Nanobody substitutions against a Chloroflexota arginine–tRNA ligase

The target was an arginine–tRNA ligase from Chloroflexota, and the sequence used may represent a single domain of it. The binding site covered several strands, part of a helix and the neighbouring loops.

Target sequence: MTTPDSLAEIVADVARKHLRDDLPTATVQARPKTDLYGAPAFHLWILYDGNVEKPTARLMTSLHRRMWPDLVEHGIGDELISHSFIDKTEDGPWSNLASGSHRPPDVL

Starting nanobody (VHH): EVQLVESGGGLVQAGGSLRLSCVASGISVRFSFLAWYRQPPGNERDWVATIIGDTTKYADSVKGRFTVSRDNAKNTLYLQMNSLEPEDTATYYCWDQFDNIWGQGTLVTVSS

Predicted structure:
């Protein structure tokens, strides 16, 4: 049975394959999502050690193109893939929203 | 719709322990970028811990005392808090980074 969760794991595996030469120590987490039209989509978080390696702009703008033949083979070549590159060595929570001055939405 | 519901807060003596829960719906905690924050009374919200996939990170003030974990079958994120100090008194929130959704919070009071 092919579920969104099982497809997300495939997307992450395909991403790892195509990151191997550029970011060999990076870890990848994928999650399923729904795009603006209600269609299946995925998001990738790519965590790298900025003391050891850094993604180039070319990698960041080409990753989906590199992955696309493998995604097509798994029947997910039409799905939107978005991604975030996260430097694990950055201070704080790995998110701009968490800079400490922002109140949670549930606290009025 | 994504919802996060924290529980497990309460009054505890300094040196004690508590485990907080964050039950998620509309997302899978296994595949999510989640964090714990806390807001001490009268103060700004402070980052506590982050978990994404199998990777975790902690604020220096809690490192070695607090542990993030999850139970994927219950779709629940946990914060185990040990060796609690009065300075840990705060309302604790879980946060879904991707959807920018916060829970309602759970109050932890650590008395001397």
């Amino acid at each position: 049975m092919t579920t969104p969760d099982s497809l997300a794991e495939i997307v992450a595996d395909v991403a790892r394959k195509h990151l191997r030469d550029d970011l060999p120590t990076a870890t990848v987490q994928a999650r399923p999502k729904t795009d603006l039209y209600g269609a299946p989509a995925f998001h990738l978080w790519i965590l790298y050690d900025g003391n050891v390696e850094k993604p180039t702009a070319r990698l960041m703008t080409s990753l989906h193109r590199r992955m696309w033949p493998d995604l097509v083979e798994h029947g997910i070549g039409d799905e939107l893939i978005s991604h975030s590159f996260i430097d694990k060595t950055e201070d704080g929570p790995w998110s701009n929203l968490a800079s400490g001055s922002h109140r949670p939405p549930d606290v009025l | 719709e994504v919802q996060l519901v924290e529980s497990g807060g309460g009054l505890v003596q300094a040196g004690g322990s508590l485990r907080l829960s964050c039950v998620a719906s509309g997302i899978s905690v296994r595949f999510s970028f989640l964090a714990w924050y806390r807001q001490p009374p009268g103060n700004e919200r402070d980052w506590v811990a982050t978990i994404i996939g199998d990777t975790t990170k902690y604020a220096d003030s809690v490192k070695g005392r607090f542990t993030v974990s999850r139970d994927n079958a219950k779709n629940t994120l946990y914060l185990q808090m040990n060796s609690l100090e009065p300075e840990d008194t705060a309302t604790y929130y879980c946060w879904d980074q991707f959807d920018n959704i916060w829970g309602q919070g759970t109050l932890v009071t650590v008395s001397s």

All structures and binding outcomes were computer predictions, and none was measured. Residues were numbered sequentially along each chain, without an antibody numbering scheme.

In the starting model, the binder's CDR1 reached target Asp5, Glu9, Arg31 and Trp45. CDR2 lay against target Gln29, Trp45, Leu47 and the loop around Trp94, while CDR3 met target Arg31, Lys33, His43 and Trp45. Each variant was made from and compared with the template, meaning the best design up to that point.

After Ser32→Trp in CDR1, predicted binding fell relative to the template. The serine had only grazed target Trp45, and the tryptophan only grazed target Arg31. The large ring apparently found nowhere to settle, and serine was kept.

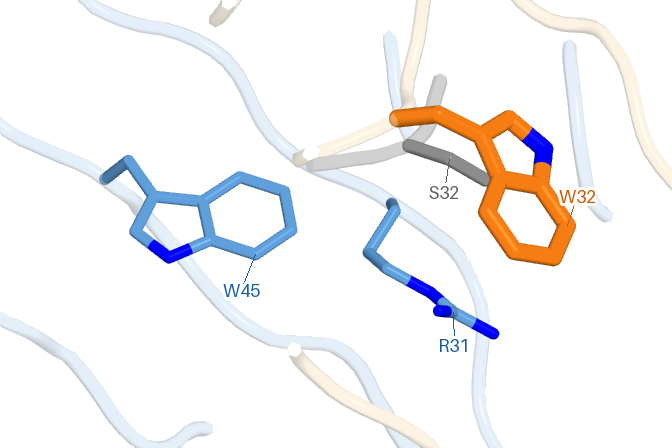
Binder Ser32→Trp beside target Arg31 and Trp45, with the old side chain in gray, the new one in orange and target residues in blue. These views use one predicted model apiece and draw its polar contacts as dashes; only those that persist from model to model count as bonds in the text.

With Phe98→Gln in CDR3, recognition of the target was expected to deteriorate. Phenylalanine had rested against target Arg31, Lys33, His43 and Trp45, and glutamine no longer reached Lys33. Binder Asp96 gained a salt bridge to target Arg31, but this probably did not make up for the lost nonpolar surface.

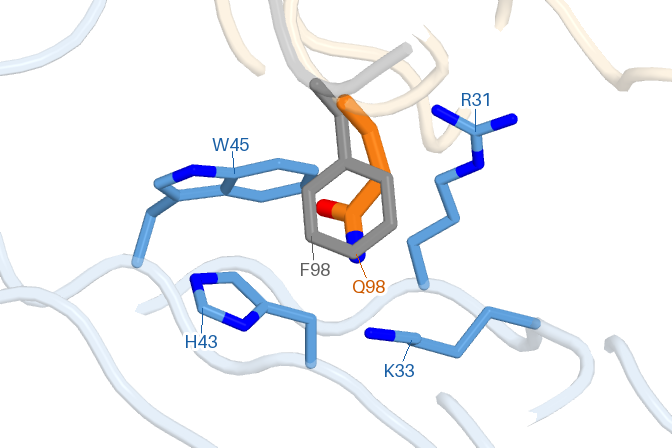
Binder Phe98→Gln with target Arg31, Lys33, His43 and Trp45.

When Phe31→Tyr in CDR1 and Ile52→Glu in CDR2 were introduced, the modelled complex was far weaker. Binder Phe31 had contacted target Asp5, Glu9, Arg31 and Pro32, and binder Ile52 had sat among target Gln29, Trp45, Leu47 and Trp94. The variant could not be placed reliably. Burying a charge in the largely hydrophobic patch at binder position 52 was a plausible cause, although neither substitution was tested alone.

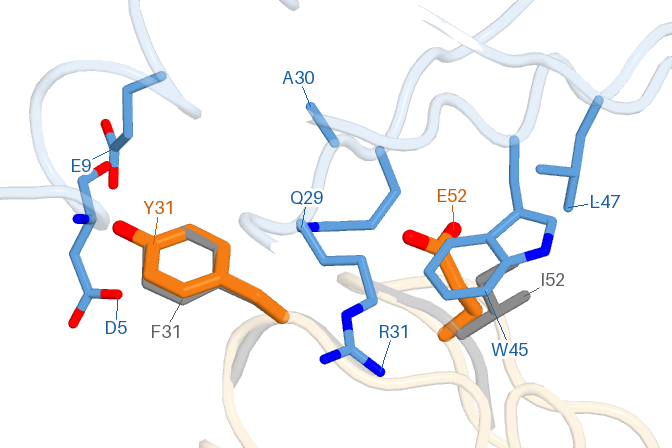
Binder Phe31→Tyr and Ile52→Glu laid onto the template's pose, with target Asp5, Glu9, Gln29, Arg31, Trp45 and Leu47.

Trp95→Leu, at the base of CDR3, moved computed binding downward. Tryptophan had brushed target Ser95, whereas leucine made no lasting contact, and the salt bridge from binder Asp96 to target Arg31 appeared again. These contacts did not explain the decline; the tryptophan may have helped support the loop.

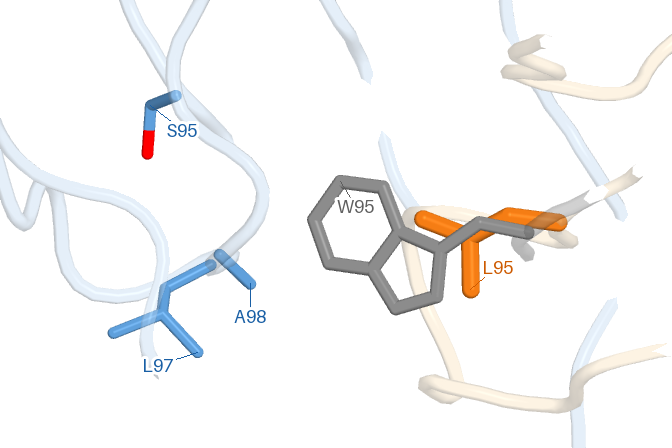
Binder Trp95→Leu near target Ser95, Leu97 and Ala98.

With Phe31→Asn and Phe33→Leu in CDR1, recognition was predicted to continue about unaltered. Binder Asn31 kept contact with target Arg31 and hydrogen-bonded to target Asp5, which also gained a bond from binder Ser28. Binder Leu33 still touched target Trp45 but lost the ring's contacts with Ile86 and Trp94. Polar gains may have offset the reduced packing, and the template stayed as it was.

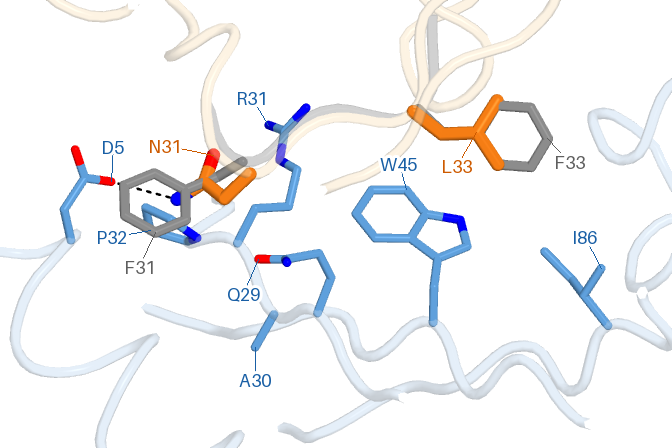
Binder Phe31→Asn and Phe33→Leu with target Asp5, Arg31, Pro32, Trp45 and Ile86.

Introducing Phe98→Glu gave a weaker predicted complex. Glutamate retained the phenylalanine's neighbours, formed salt bridges with target Arg31 and Lys33, and hydrogen-bonded to target Trp45. Binder Asp96 also paired with target Arg31. Although the charges were complementary, the cost of stripping water from a carboxylate may have outweighed these gains.

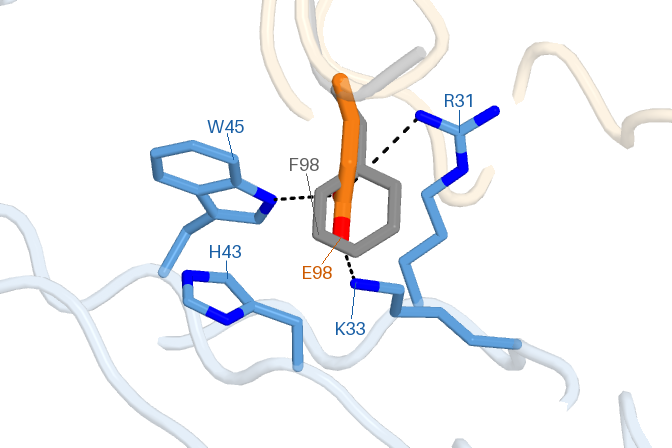
Binder Phe98→Glu among target Arg31, Lys33, His43 and Trp45.

Per the model, binding after Arg30→Ser in CDR1 and Phe98→Tyr in CDR3 stayed roughly level. Binder residue 30 gave up its salt bridge to target Glu9 for a glancing contact with target Gln29. Tyrosine preserved the ring's packing and added a hydrogen bond to target Lys33. The effects may have cancelled, or both may have been small, and neither substitution was retained.

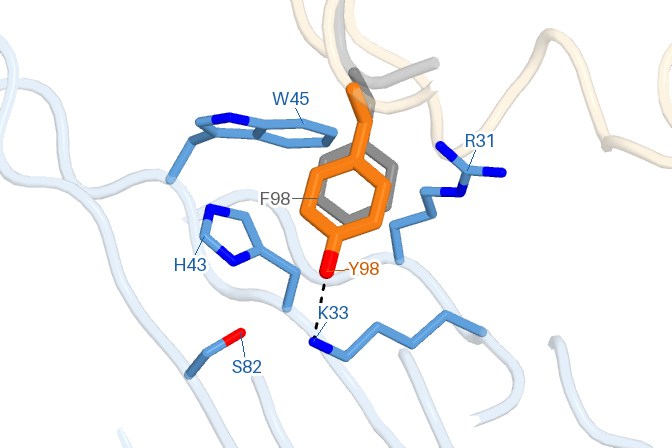
Binder Phe98→Tyr with target Arg31, Lys33, His43 and Trp45.

With Gly53→Asn in CDR2, recognition was expected to deteriorate sharply. Glycine had made only marginal contact with target Gln29, and the variant had no dependable binding mode to inspect. Glycine allows tight turns and close approaches, either of which may have mattered here.

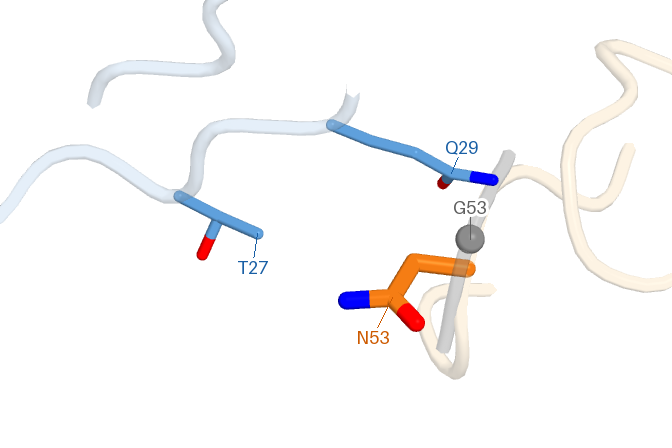
Binder Gly53→Asn near target Thr27 and Gln29.

When Gly53→Gln was introduced, the computed complex was weaker. Glutamine lay against target Thr27 and Gln29, hydrogen-bonding to Gln29 and the backbone of target Val28, and binder Asp96 paired with target Arg31. However, binder Thr55 lost contact with target Leu47, as did framework Trp102 with target Pro104. Fitting the side chain seemed to cost packing elsewhere.

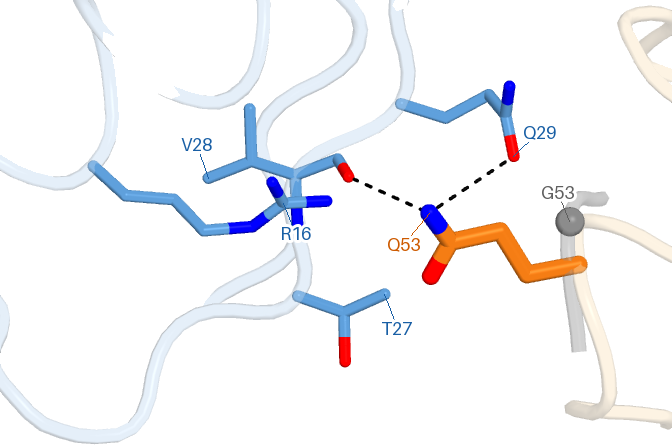
Binder Gly53→Gln with target Arg16, Thr27, Val28 and Gln29.

After Gly53→Leu together with Asn100→Trp in CDR3, predicted binding declined. Leucine reached target Gln29 and Leu47, while binder residue 100 had no stable target contact in either form. The nanobody shifted, gaining contacts at target Trp45 and Lys88, but binder Arg30 and Phe31 lost their hold on the target helix. This fitted a preference for glycine at binder position 53, though the tryptophan could have contributed.

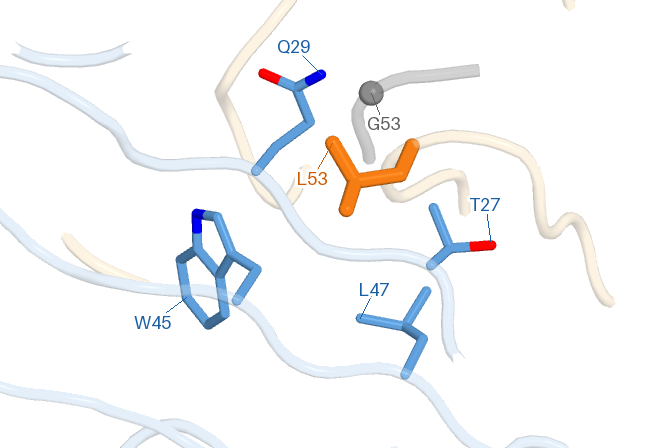
Binder Gly53→Leu with target Thr27, Gln29, Trp45 and Leu47.

With Phe31→Val, recognition was predicted to worsen. Valine touched target Gln29 and Arg31 but lacked the ring's contacts with Asp5, Glu9 and Pro32. The binder moved, so that its Gln97 bonded to the backbone of target Trp94 and its Trp102 left target Pro104. The short, branched side chain probably could not span the gap to the helix.

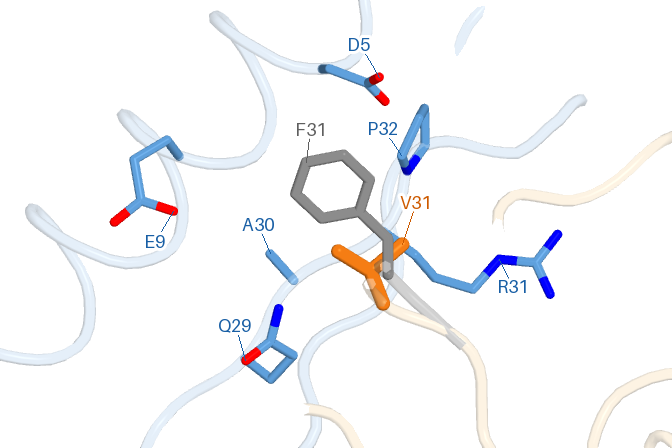
Binder Phe31→Val with target Asp5, Glu9, Gln29, Arg31 and Pro32.

When Phe33→Trp and Ile52→Trp were introduced, the modelled complex was weaker. Binder Trp33 kept the contacts with target Trp45, Ile86 and Trp94, while binder Trp52 exchanged target Gln29 for Thr27 and Ile86. Binder Thr55 gained a hydrogen bond to target Lys88, but binder Arg30 and Phe31 disengaged from the helix. The combined bulk may have levered CDR1 away, and the starting design remained the template.

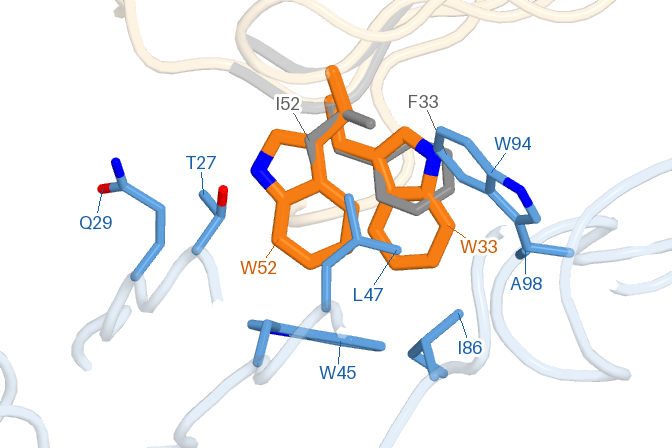
Binder Phe33→Trp and Ile52→Trp, with the template laid onto the new pose, beside target Thr27, Gln29, Trp45, Leu47, Ile86 and Trp94.

After Phe31→Leu, computed binding rose, and this variant became the template. Leucine stayed against target Asp5 and Arg31 while giving up Glu9 and Pro32. Asparagine had also reached both Asp5 and Arg31, and valine had not, which suggested that fitting between them mattered more than having an aromatic ring.

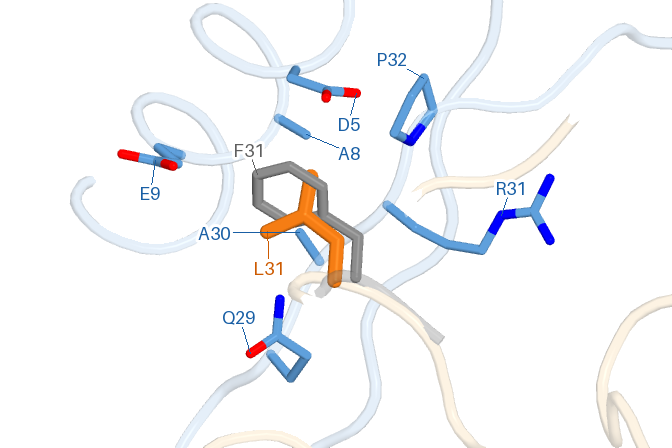
Binder Phe31→Leu with target Asp5, Glu9, Arg31 and Pro32.

With Ser28→Thr in CDR1, recognition was expected to improve, and the substitution joined Leu31 in the template. Serine had scarcely reached target Asp5, whereas threonine both hydrogen-bonded to it and rested against it. The extra methyl group may have added packing and oriented the hydroxyl. A contact between framework Arg45 and target His102 was lost.

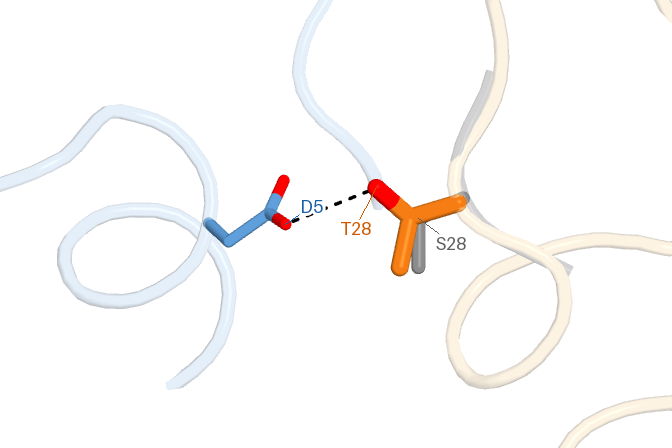
Binder Ser28→Thr beside target Asp5.

When Lys57→Gln in CDR2 and Phe98→Leu in CDR3 were introduced, the predicted complex was tighter, and both were carried forward. Glutamine kept the lysine's bond to the backbone of target Glu90 and its contact with target Trp94, but traded a backbone bond at target Gly92 for a hydrogen bond to Trp94. Leucine contacted the same residues as phenylalanine. Target Arg31 gained packing from binder Ile27, a hydrogen bond from binder Ser32 and a salt bridge from binder Asp96. The smaller leucine may have let the loops close around that arginine, but the substitutions' contributions could not be separated.

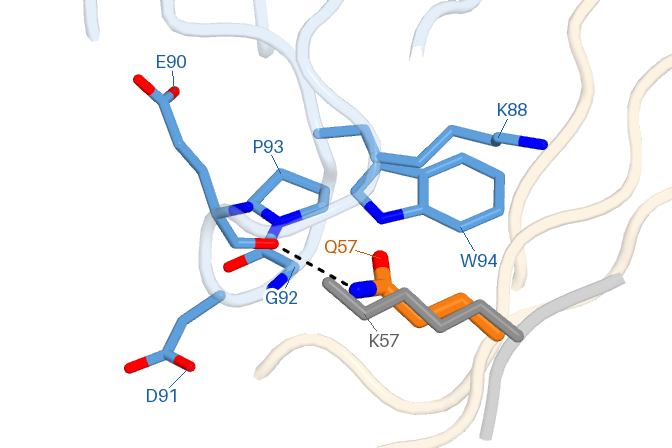
Binder Lys57→Gln with target Lys88, Glu90, Gly92 and Trp94.

Per the model, binding after Arg30→Leu and Leu98→Phe dropped steeply, so the template was kept. Binder residue 30 lost its salt bridge to target Glu9 and only skimmed target Gln29. Phenylalanine had the same partners as leucine, yet binder Ile27, Ser32 and Asp96 lost their new interactions with target Arg31. This supported the idea that leucine left room around the arginine, although the missing Glu9 bridge could also have mattered.

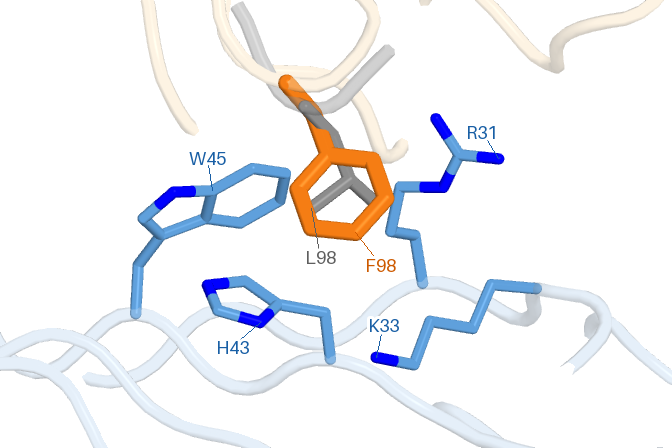
Binder Leu98→Phe with target Arg31, Lys33, His43 and Trp45.

With Ile52→Arg, recognition was predicted to deteriorate greatly. Isoleucine had nestled among target Gln29, Trp45, Leu47 and Trp94, whereas arginine paired with target Asp91 in a different binding mode. The patch probably could not accommodate a long, charged side chain, and isoleucine was retained.

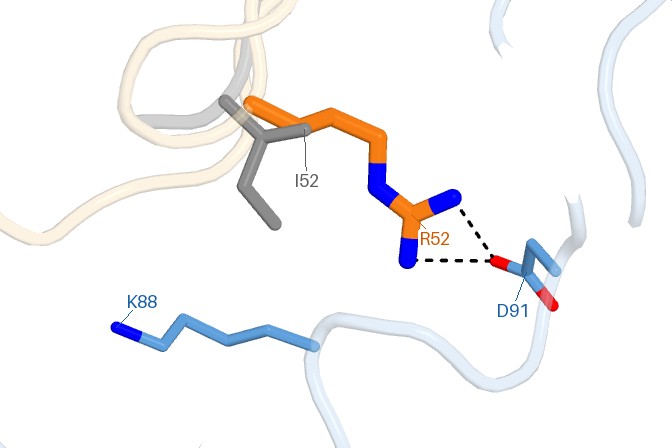
Binder Ile52→Arg, with the template laid onto the new pose, near target Lys88 and Asp91.

The best design overall carried Ser28→Thr, Phe31→Leu, Lys57→Gln and Phe98→Leu, and its predicted binding was far better than that of the starting nanobody.

Final sequence: EVQLVESGGGLVQAGGSLRLSCVASGITVRLSFLAWYRQPPGNERDWVATIIGDTTQYADSVKGRFTVSRDNAKNTLYLQMNSLEPEDTATYYCWDQLDNIWGQGTLVTVSS

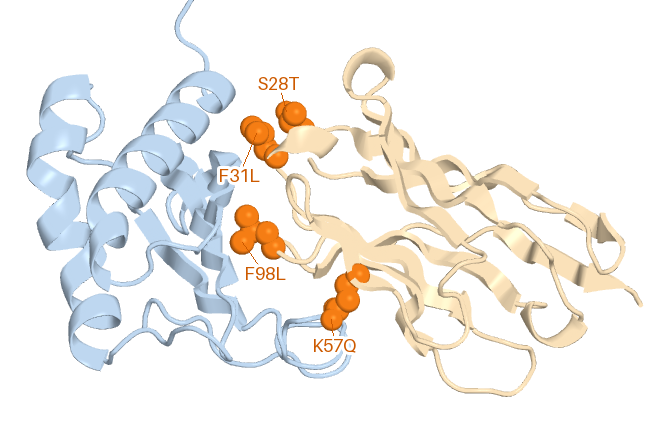
The whole final complex, with the target in pale blue, the binder in pale orange and side chains that differ from the start as orange spheres.

Taken together, the predictions favored moderately sized hydrophobic side chains surrounded by polar contacts. Binder Phe33 and Ile52, assisted by Thr55, covered the target patch of Trp45, Leu47, Ile86 and Trp94. Binder Leu31 and Leu98 lay against target Arg31, whose charged tip was met by binder Ser32, Asp96 and Asp99. At the acidic helix, the preferred design used Thr28 to bond with target Asp5 and Arg30 to pair with target Glu9, although Arg30 could be given up in one combination. At the target loop, it used Gln57 to hydrogen-bond to Trp94 and the Glu90 backbone.

The predictions also favored keeping binder Gly53 and Trp95. They weighed against a charge at binder position 52, glutamine or glutamate at 98, valine at 31, and tryptophan at 32 or at 33 and 52 together. Extra local contacts did not improve modelled binding when they came at the expense of CDR1's hold on the helix.